# Side-chain replacements in a minibinder against a gamma-butyrobetaine hydroxylase-like domain

## The covered surface

The binder covers a patch of strands and adjoining loops on a bacterial gamma-butyrobetaine hydroxylase-like N-terminal domain-containing protein. The strands present valine, isoleucine and tyrosine side chains, while the loops offer small residues, backbone groups and acidic side chains.

Target sequence: MPSVSPQTIDAPDARTVRILWRDAHESRYSSRFLRLSCPCAACVNEWTGERTIRPEEVPDDVRPVSWHLVGNYALSLGFSDGHDTGIYSFELLRNLCPCPACHPSSR

Starting minibinder, 84 residues: NELERKLGILRLLLEMIKMSNEMIERPNVSEKSKMYFRIVRQDIRRRLKDIENRDDVTAQDMLDFYEFYQGKFIKYLEEVKAEQ

Predicted starting complex, target first:
Amino acid sequence: MPSVSPQTIDAPDARTVRILWRDAHESRYSSRFLRLSCPCAACVNEWTGERTIRPEEVPDDVRPVSWHLVGNYALSLGFSDGHDTGIYSFELLRNLCPCPACHPSSR
Amino acid sequence: NELERKLGILRLLLEMIKMSNEMIERPNVSEKSKMYFRIVRQDIRRRLKDIENRDDVTAQDMLDFYEFYQGKFIKYLEEVKAEQ
Repeated sequence: MPSVSPQTIDAPDARTVRILWRDAHESRYSSRFLRLSCPCAACVNEWTGERTIRPEEVPDDVRPVSWHLVGNYALSLGFSDGHDTGIYSFELLRNLCPCPACHPSSR
Repeated sequence: NELERKLGILRLLLEMIKMSNEMIERPNVSEKSKMYFRIVRQDIRRRLKDIENRDDVTAQDMLDFYEFYQGKFIKYLEEVKAEQ
């Protein structure tokens, strides 16, 4: 199924975002991981696609402070370091899932 | 009709890109504020590229996307005015 659709999005603790997908897969993301994965133009060079944010720029204790759905395709996240410009498509979030089953498919 | 609505919203999105470019080029706007307009521009361009070959995007989906970014654009304009 090419469509990736969340059933439930929640925060089991202050530094974790959990997505239960409609195909029953579960993804758990640390807040810091998501912050470092932000796709916005401040974090990813618009021209080259290279990530410009560096790990030392993001506090170890960064946590989400706001979130909401953007249409039916993406999640907007704001973080405790003041960064709130990240729009994460559900396709991106599914591709970012760190679990062993999603971790580097060789296909 | 649905096609006419989609074309109208596309024009609005392209106008927002144009307005973002104008703010980026303006010498009296801070580099911080210019970055926000680059973010809006990039996000709109990404979404337009994503939906270019899709059958499942309705005019209402496009309108929801436009309204989300219109809100951000207005917020960033207010911040530029506050810098003046």

In the starting design, binder helix 2 lies against target loop residues P39 to A42, E46 and T85, and reaches target Y73. Helix 3 covers target strand residues V70, Y73, S76 and I87. All structures and binding effects described here come from computed models of the complex, and none is measured. Each round makes a replacement in the parent, the best design up to that point, and is judged against it.

## Helix 2 and the target loops

Round 1 makes I39R, and the modelled interaction gets much weaker. In the parent, binder I39 nestles against target C40, A41 and T85, whereas the variant cannot be placed reliably on the target. A long, charged side chain probably suits this compact site poorly.

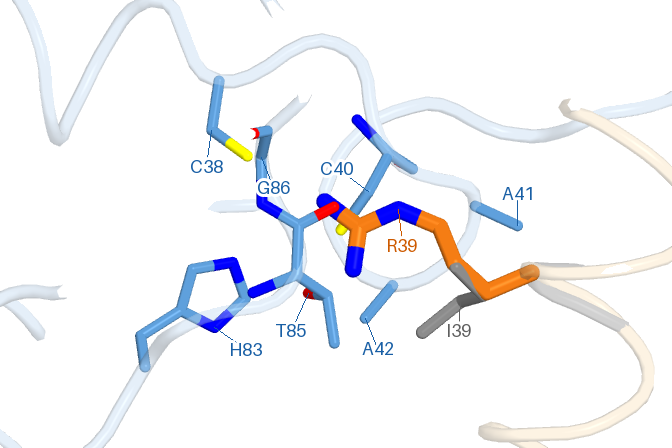
I39R overlaid on the parent's pose near target C40, A41 and T85, with the old side chain in gray, the new one in orange and target residues in blue. Each close-up shows one of several predicted models, with close polar atoms joined by dashes; the text counts only contacts that most of the models share.

R41P, in round 2, is computed to be highly unfavorable. Binder R41 forms a salt bridge with target E46, and the proline variant has no dependable bound arrangement. Proline removes the positive charge and, lacking a backbone amide hydrogen, may also distort helix 2.

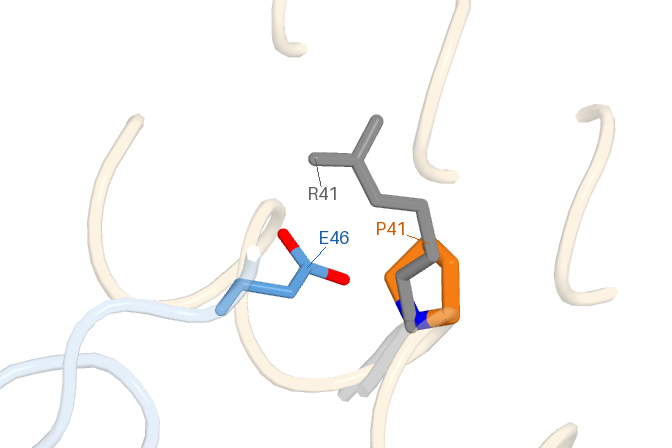
R41P overlaid on the parent's pose, with target E46.

Round 3 tries R41N, which is expected to give a far weaker binder. The model again fails to settle on a complex. Asparagine keeps the backbone hydrogen but is short and neutral, so loss of the salt bridge to target E46 is a plausible cause common to both replacements.

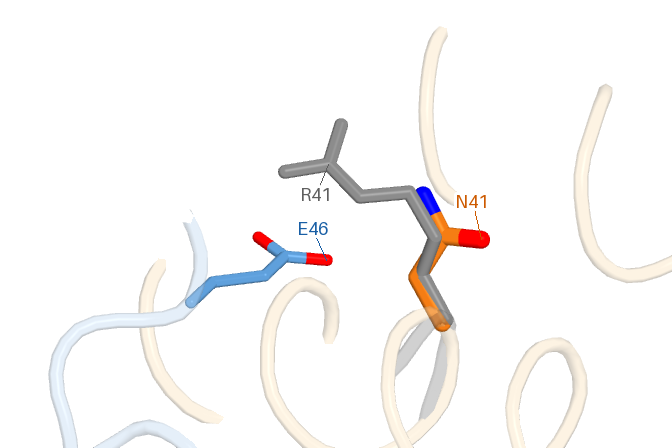
R41N superimposed on the parent's pose beside target E46.

With Q42S in round 4, the modelled interaction gets much stronger. Binder Q42 hydrogen-bonds to the backbone of target A41 and rests against target A41 and E46; serine keeps only the E46 contact. Elsewhere, binder D50 no longer sits close to the like-charged target E91. A smaller side chain may let the helix seat more comfortably, which, together with reduced repulsion, could outweigh the lost hydrogen bond. Q42S is carried forward.

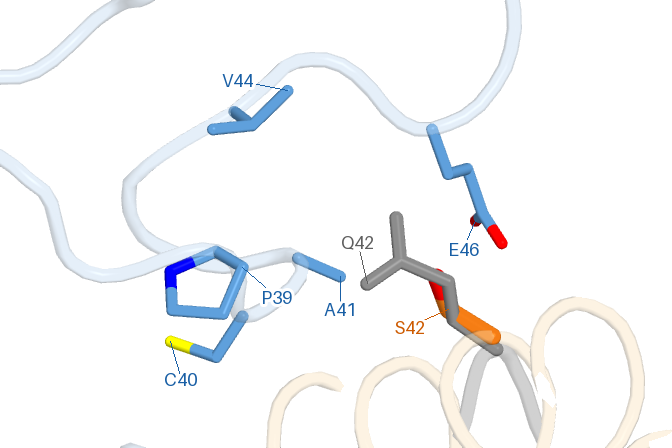
Q42S beside target P39, C40, A41, V44 and E46.

## Helix 3 near target D84

Round 5 introduces K72R and leaves predicted binding essentially unchanged. Binder K72 only grazes target D84, while arginine hydrogen-bonds to target S76 and the D84 backbone. The cost of taking these polar groups out of water may cancel the gain, and the parent keeps lysine.

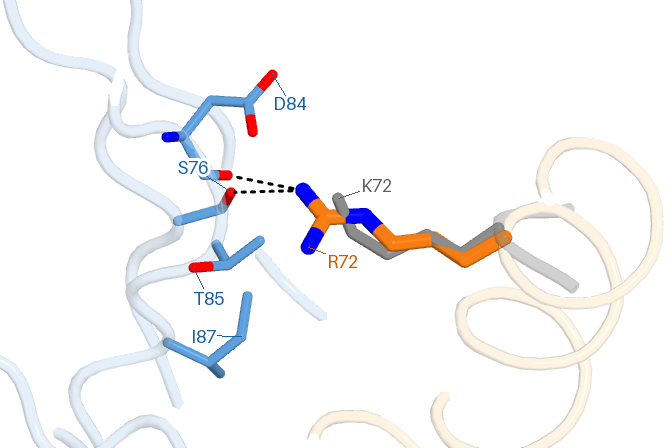
K72R with target S76, D84, T85 and I87.

In round 6, K72G is computed to be strongly unfavorable. No trustworthy complex emerges, which the lysine's marginal contact with target D84 hardly explains. Since arginine is tolerated here, a likelier cause is that flexible glycine destabilizes this stretch of helix 3.

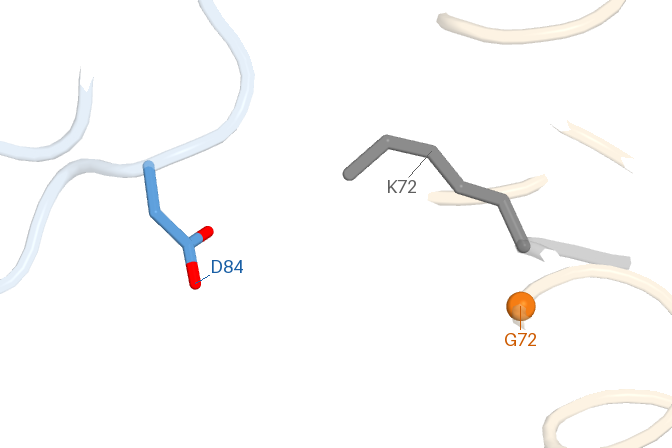
K72G laid over the parent's pose, with target D84.

## Around target Y73 and A42

R47G, in round 7, makes little difference to the modelled interaction. Binder R47 lies against target Y73, which glycine scarcely reaches, but binder D50 now contacts that ring and forms a hydrogen bond with the residue. D50 also approaches target E91 again, and binder R54 loses its salt bridge to E91. Gains and losses appear to balance, and the parent stands.

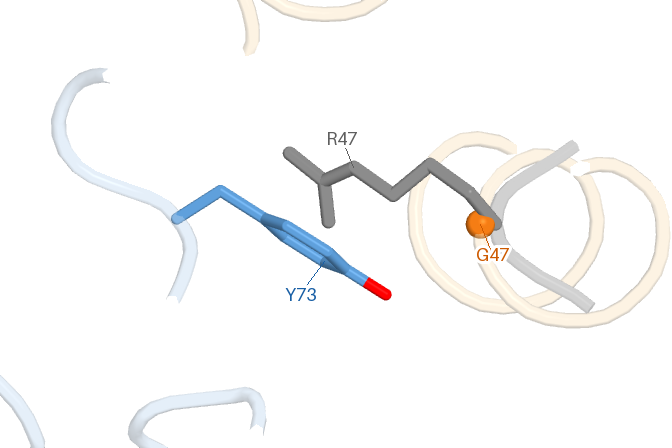
R47G next to target Y73.

Round 8 makes M35Y, and the variant is expected to be a much weaker binder. Binder M35 leans on target A42, whereas the tyrosine variant's placement is uncertain. A rigid ring may not fit where a flexible methionine can adapt to the loop.

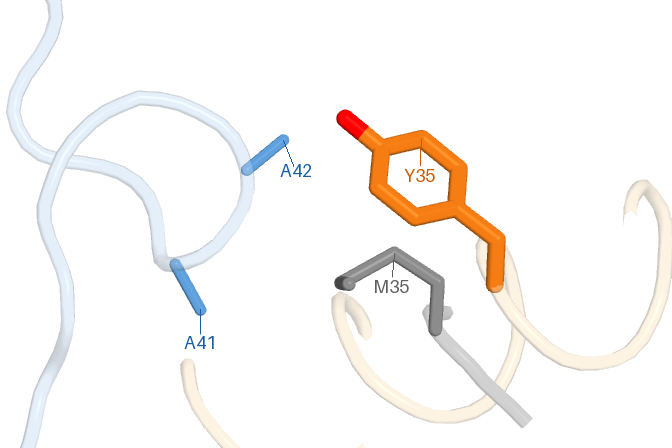
M35Y with target A41 and A42.

The modelled interaction under F65W, in round 9, gets far weaker. Tryptophan retains the phenylalanine's contact with target Y73, and binder D64, F68 and Y69 gain contacts with target G71, S76 and I87, respectively. However, the hydrogen bond from binder D61 to target N72 disappears. The larger ring may shift helix 3 into a poorer fit despite the added contacts.

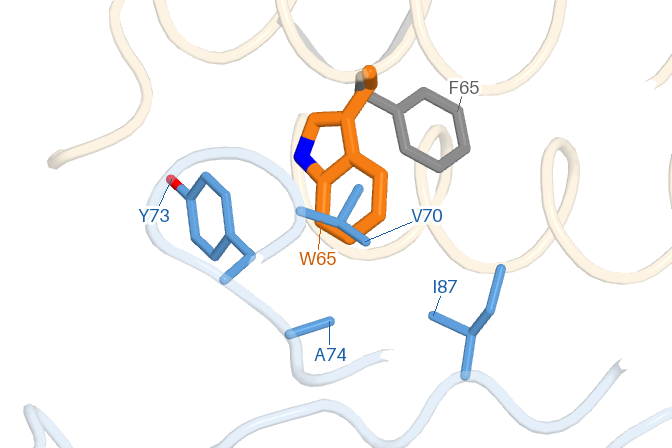
F65W among target V70, Y73, A74 and I87.

Round 10 tests D61L, which is computed to be very unfavorable. Leucine trades the aspartate's hydrogen bond to target N72 for packing against target Y73, while binder F68 and Y69 again pick up target S76 and I87. The resemblance to round 9 suggests a similar shift of helix 3, with nonpolar contact failing to make up for a polar anchor.

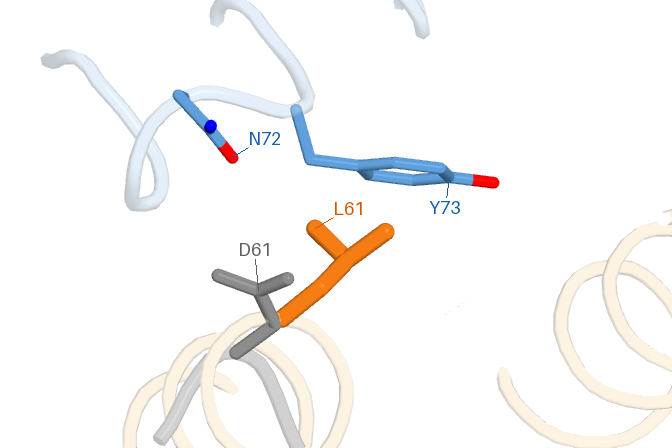
D61L beside target N72 and Y73.

## Along helix 2

In round 11, I39L makes the modelled interaction much weaker. The parent's isoleucine fits against target C40, A41 and T85, but the leucine variant finds no convincing placement. As both leucine and arginine fare badly, the site seems to depend on isoleucine's particular branched shape as well as its nonpolar character.

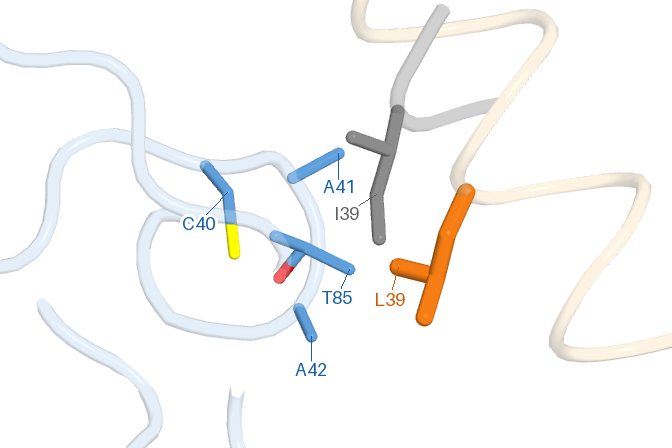
I39L with target C40, A41, A42 and T85.

R46Y, in round 12, is expected to yield a far weaker binder. Binder R46 donates a hydrogen bond to the backbone of target P39, while tyrosine holds no lasting contact, and binder D50 returns to the vicinity of target E91. The ring probably cannot reproduce the reach and geometry with which arginine meets a backbone carbonyl.

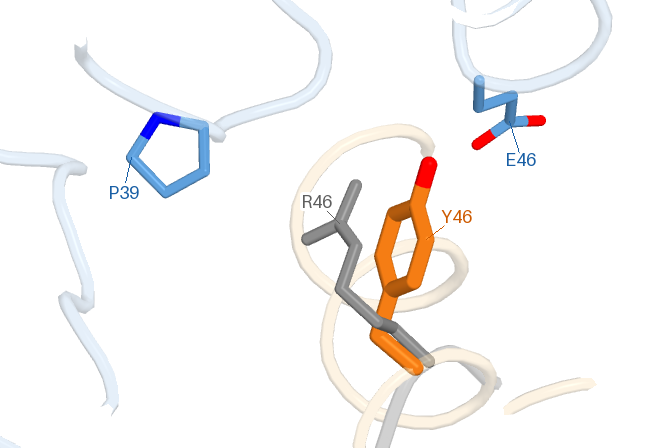
R46Y with target P39 and E46.

Round 13 reverses a charge with E52K, and the computed effect is neutral. Neither side chain at binder position 52 engages the target consistently, which probably explains the indifference. The replacement is not kept.

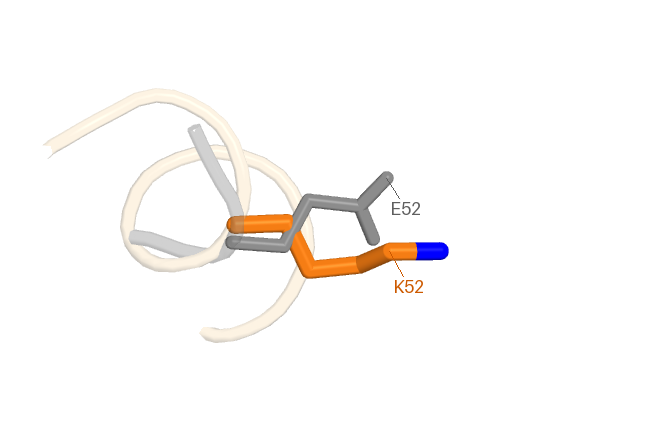
E52K, with no target residue near enough to be drawn.

Round 14 brings R47Y, and the modelled interaction gets stronger. Tyrosine, like arginine, lies against target Y73. Binder D50 gains packing and a hydrogen bond with Y73, and binder F68 gains contact with target S76, although binder R54 and D61 lose their links to target E91 and N72. Glycine also recruits D50, without net benefit, so the advantage may come from aromatic packing and from D50 staying clear of E91. R47Y joins Q42S in the parent.

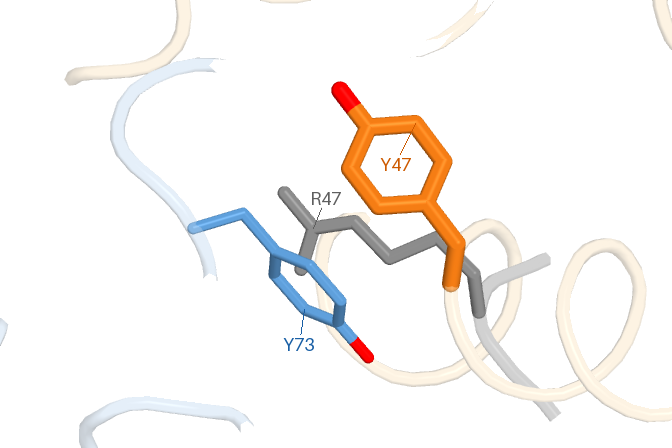
R47Y next to target Y73.

## Helix 3 near target I87 and G71

Y69M, in round 15, is computed to be favorable. Both side chains only brush target I87, so direct contact does not explain the result. Binder D43 now rests against I87, and binder D61 regains its hydrogen bond to target N72, suggesting that the slimmer methionine lets other residues settle. Y69M is carried forward.

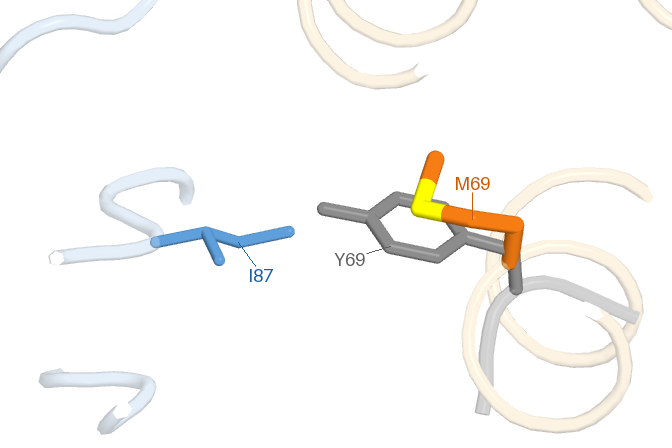
Y69M with target I87.

Round 16 makes D64N, with no appreciable change in predicted binding. Binder D64 sits against target G71, and asparagine touches it more lightly. Neither the charge nor the closeness of this contact appears important, and the parent keeps aspartate.

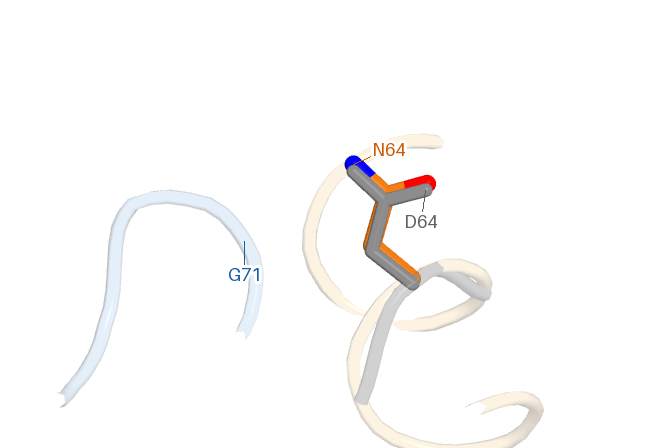
D64N beside target G71.

## The interface as a whole

The best design of the series is Q42S+R47Y+Y69M. Its interface is modelled with confidence, and it is expected to be a much stronger binder than the starting design.

Final sequence: NELERKLGILRLLLEMIKMSNEMIERPNVSEKSKMYFRIVRSDIRRYLKDIENRDDVTAQDMLDFYEFMQGKFIKYLEEVKAEQ

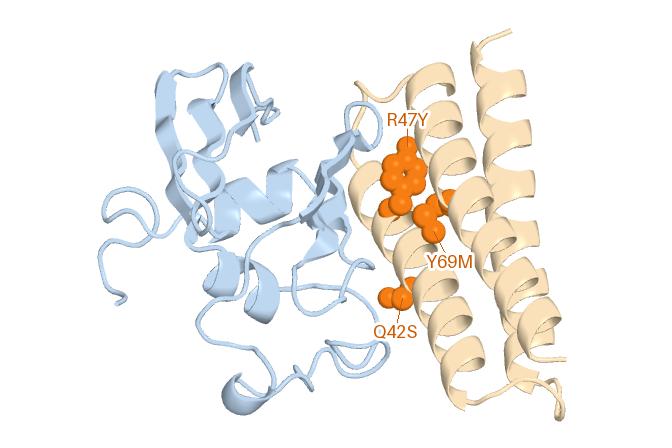
The final complex, with the target in pale blue, the binder in pale orange and the side chains changed by Q42S+R47Y+Y69M as orange spheres.

Against the target loops, the predictions favor isoleucine at binder position 39 for target C40, A41 and T85, flexible methionine at 35 for target A42, and a small serine at 42. They also favor arginine at binder position 41, which joins binder R45 in pairing with target E46 and lying against target W47, and at 46, which reaches the backbone of target P39 and I87.

Over the strands, the preferred binder surrounds target Y73 with its own Y47, D50 and F65, and lays F68, which is not varied here, across target V70, S76 and I87. Aspartate at binder position 61 suits target N72, methionine is preferred to tyrosine at 69, and either lysine or arginine serves at 72.

The predictions argue against bulkier rings at binder positions 35 and 65, leucine or arginine at 39, loss of the arginines at 41 and 46, leucine at 61 and glycine at 72. Across this surface, they appear to favor a well-matched side-chain shape over simply adding contacts.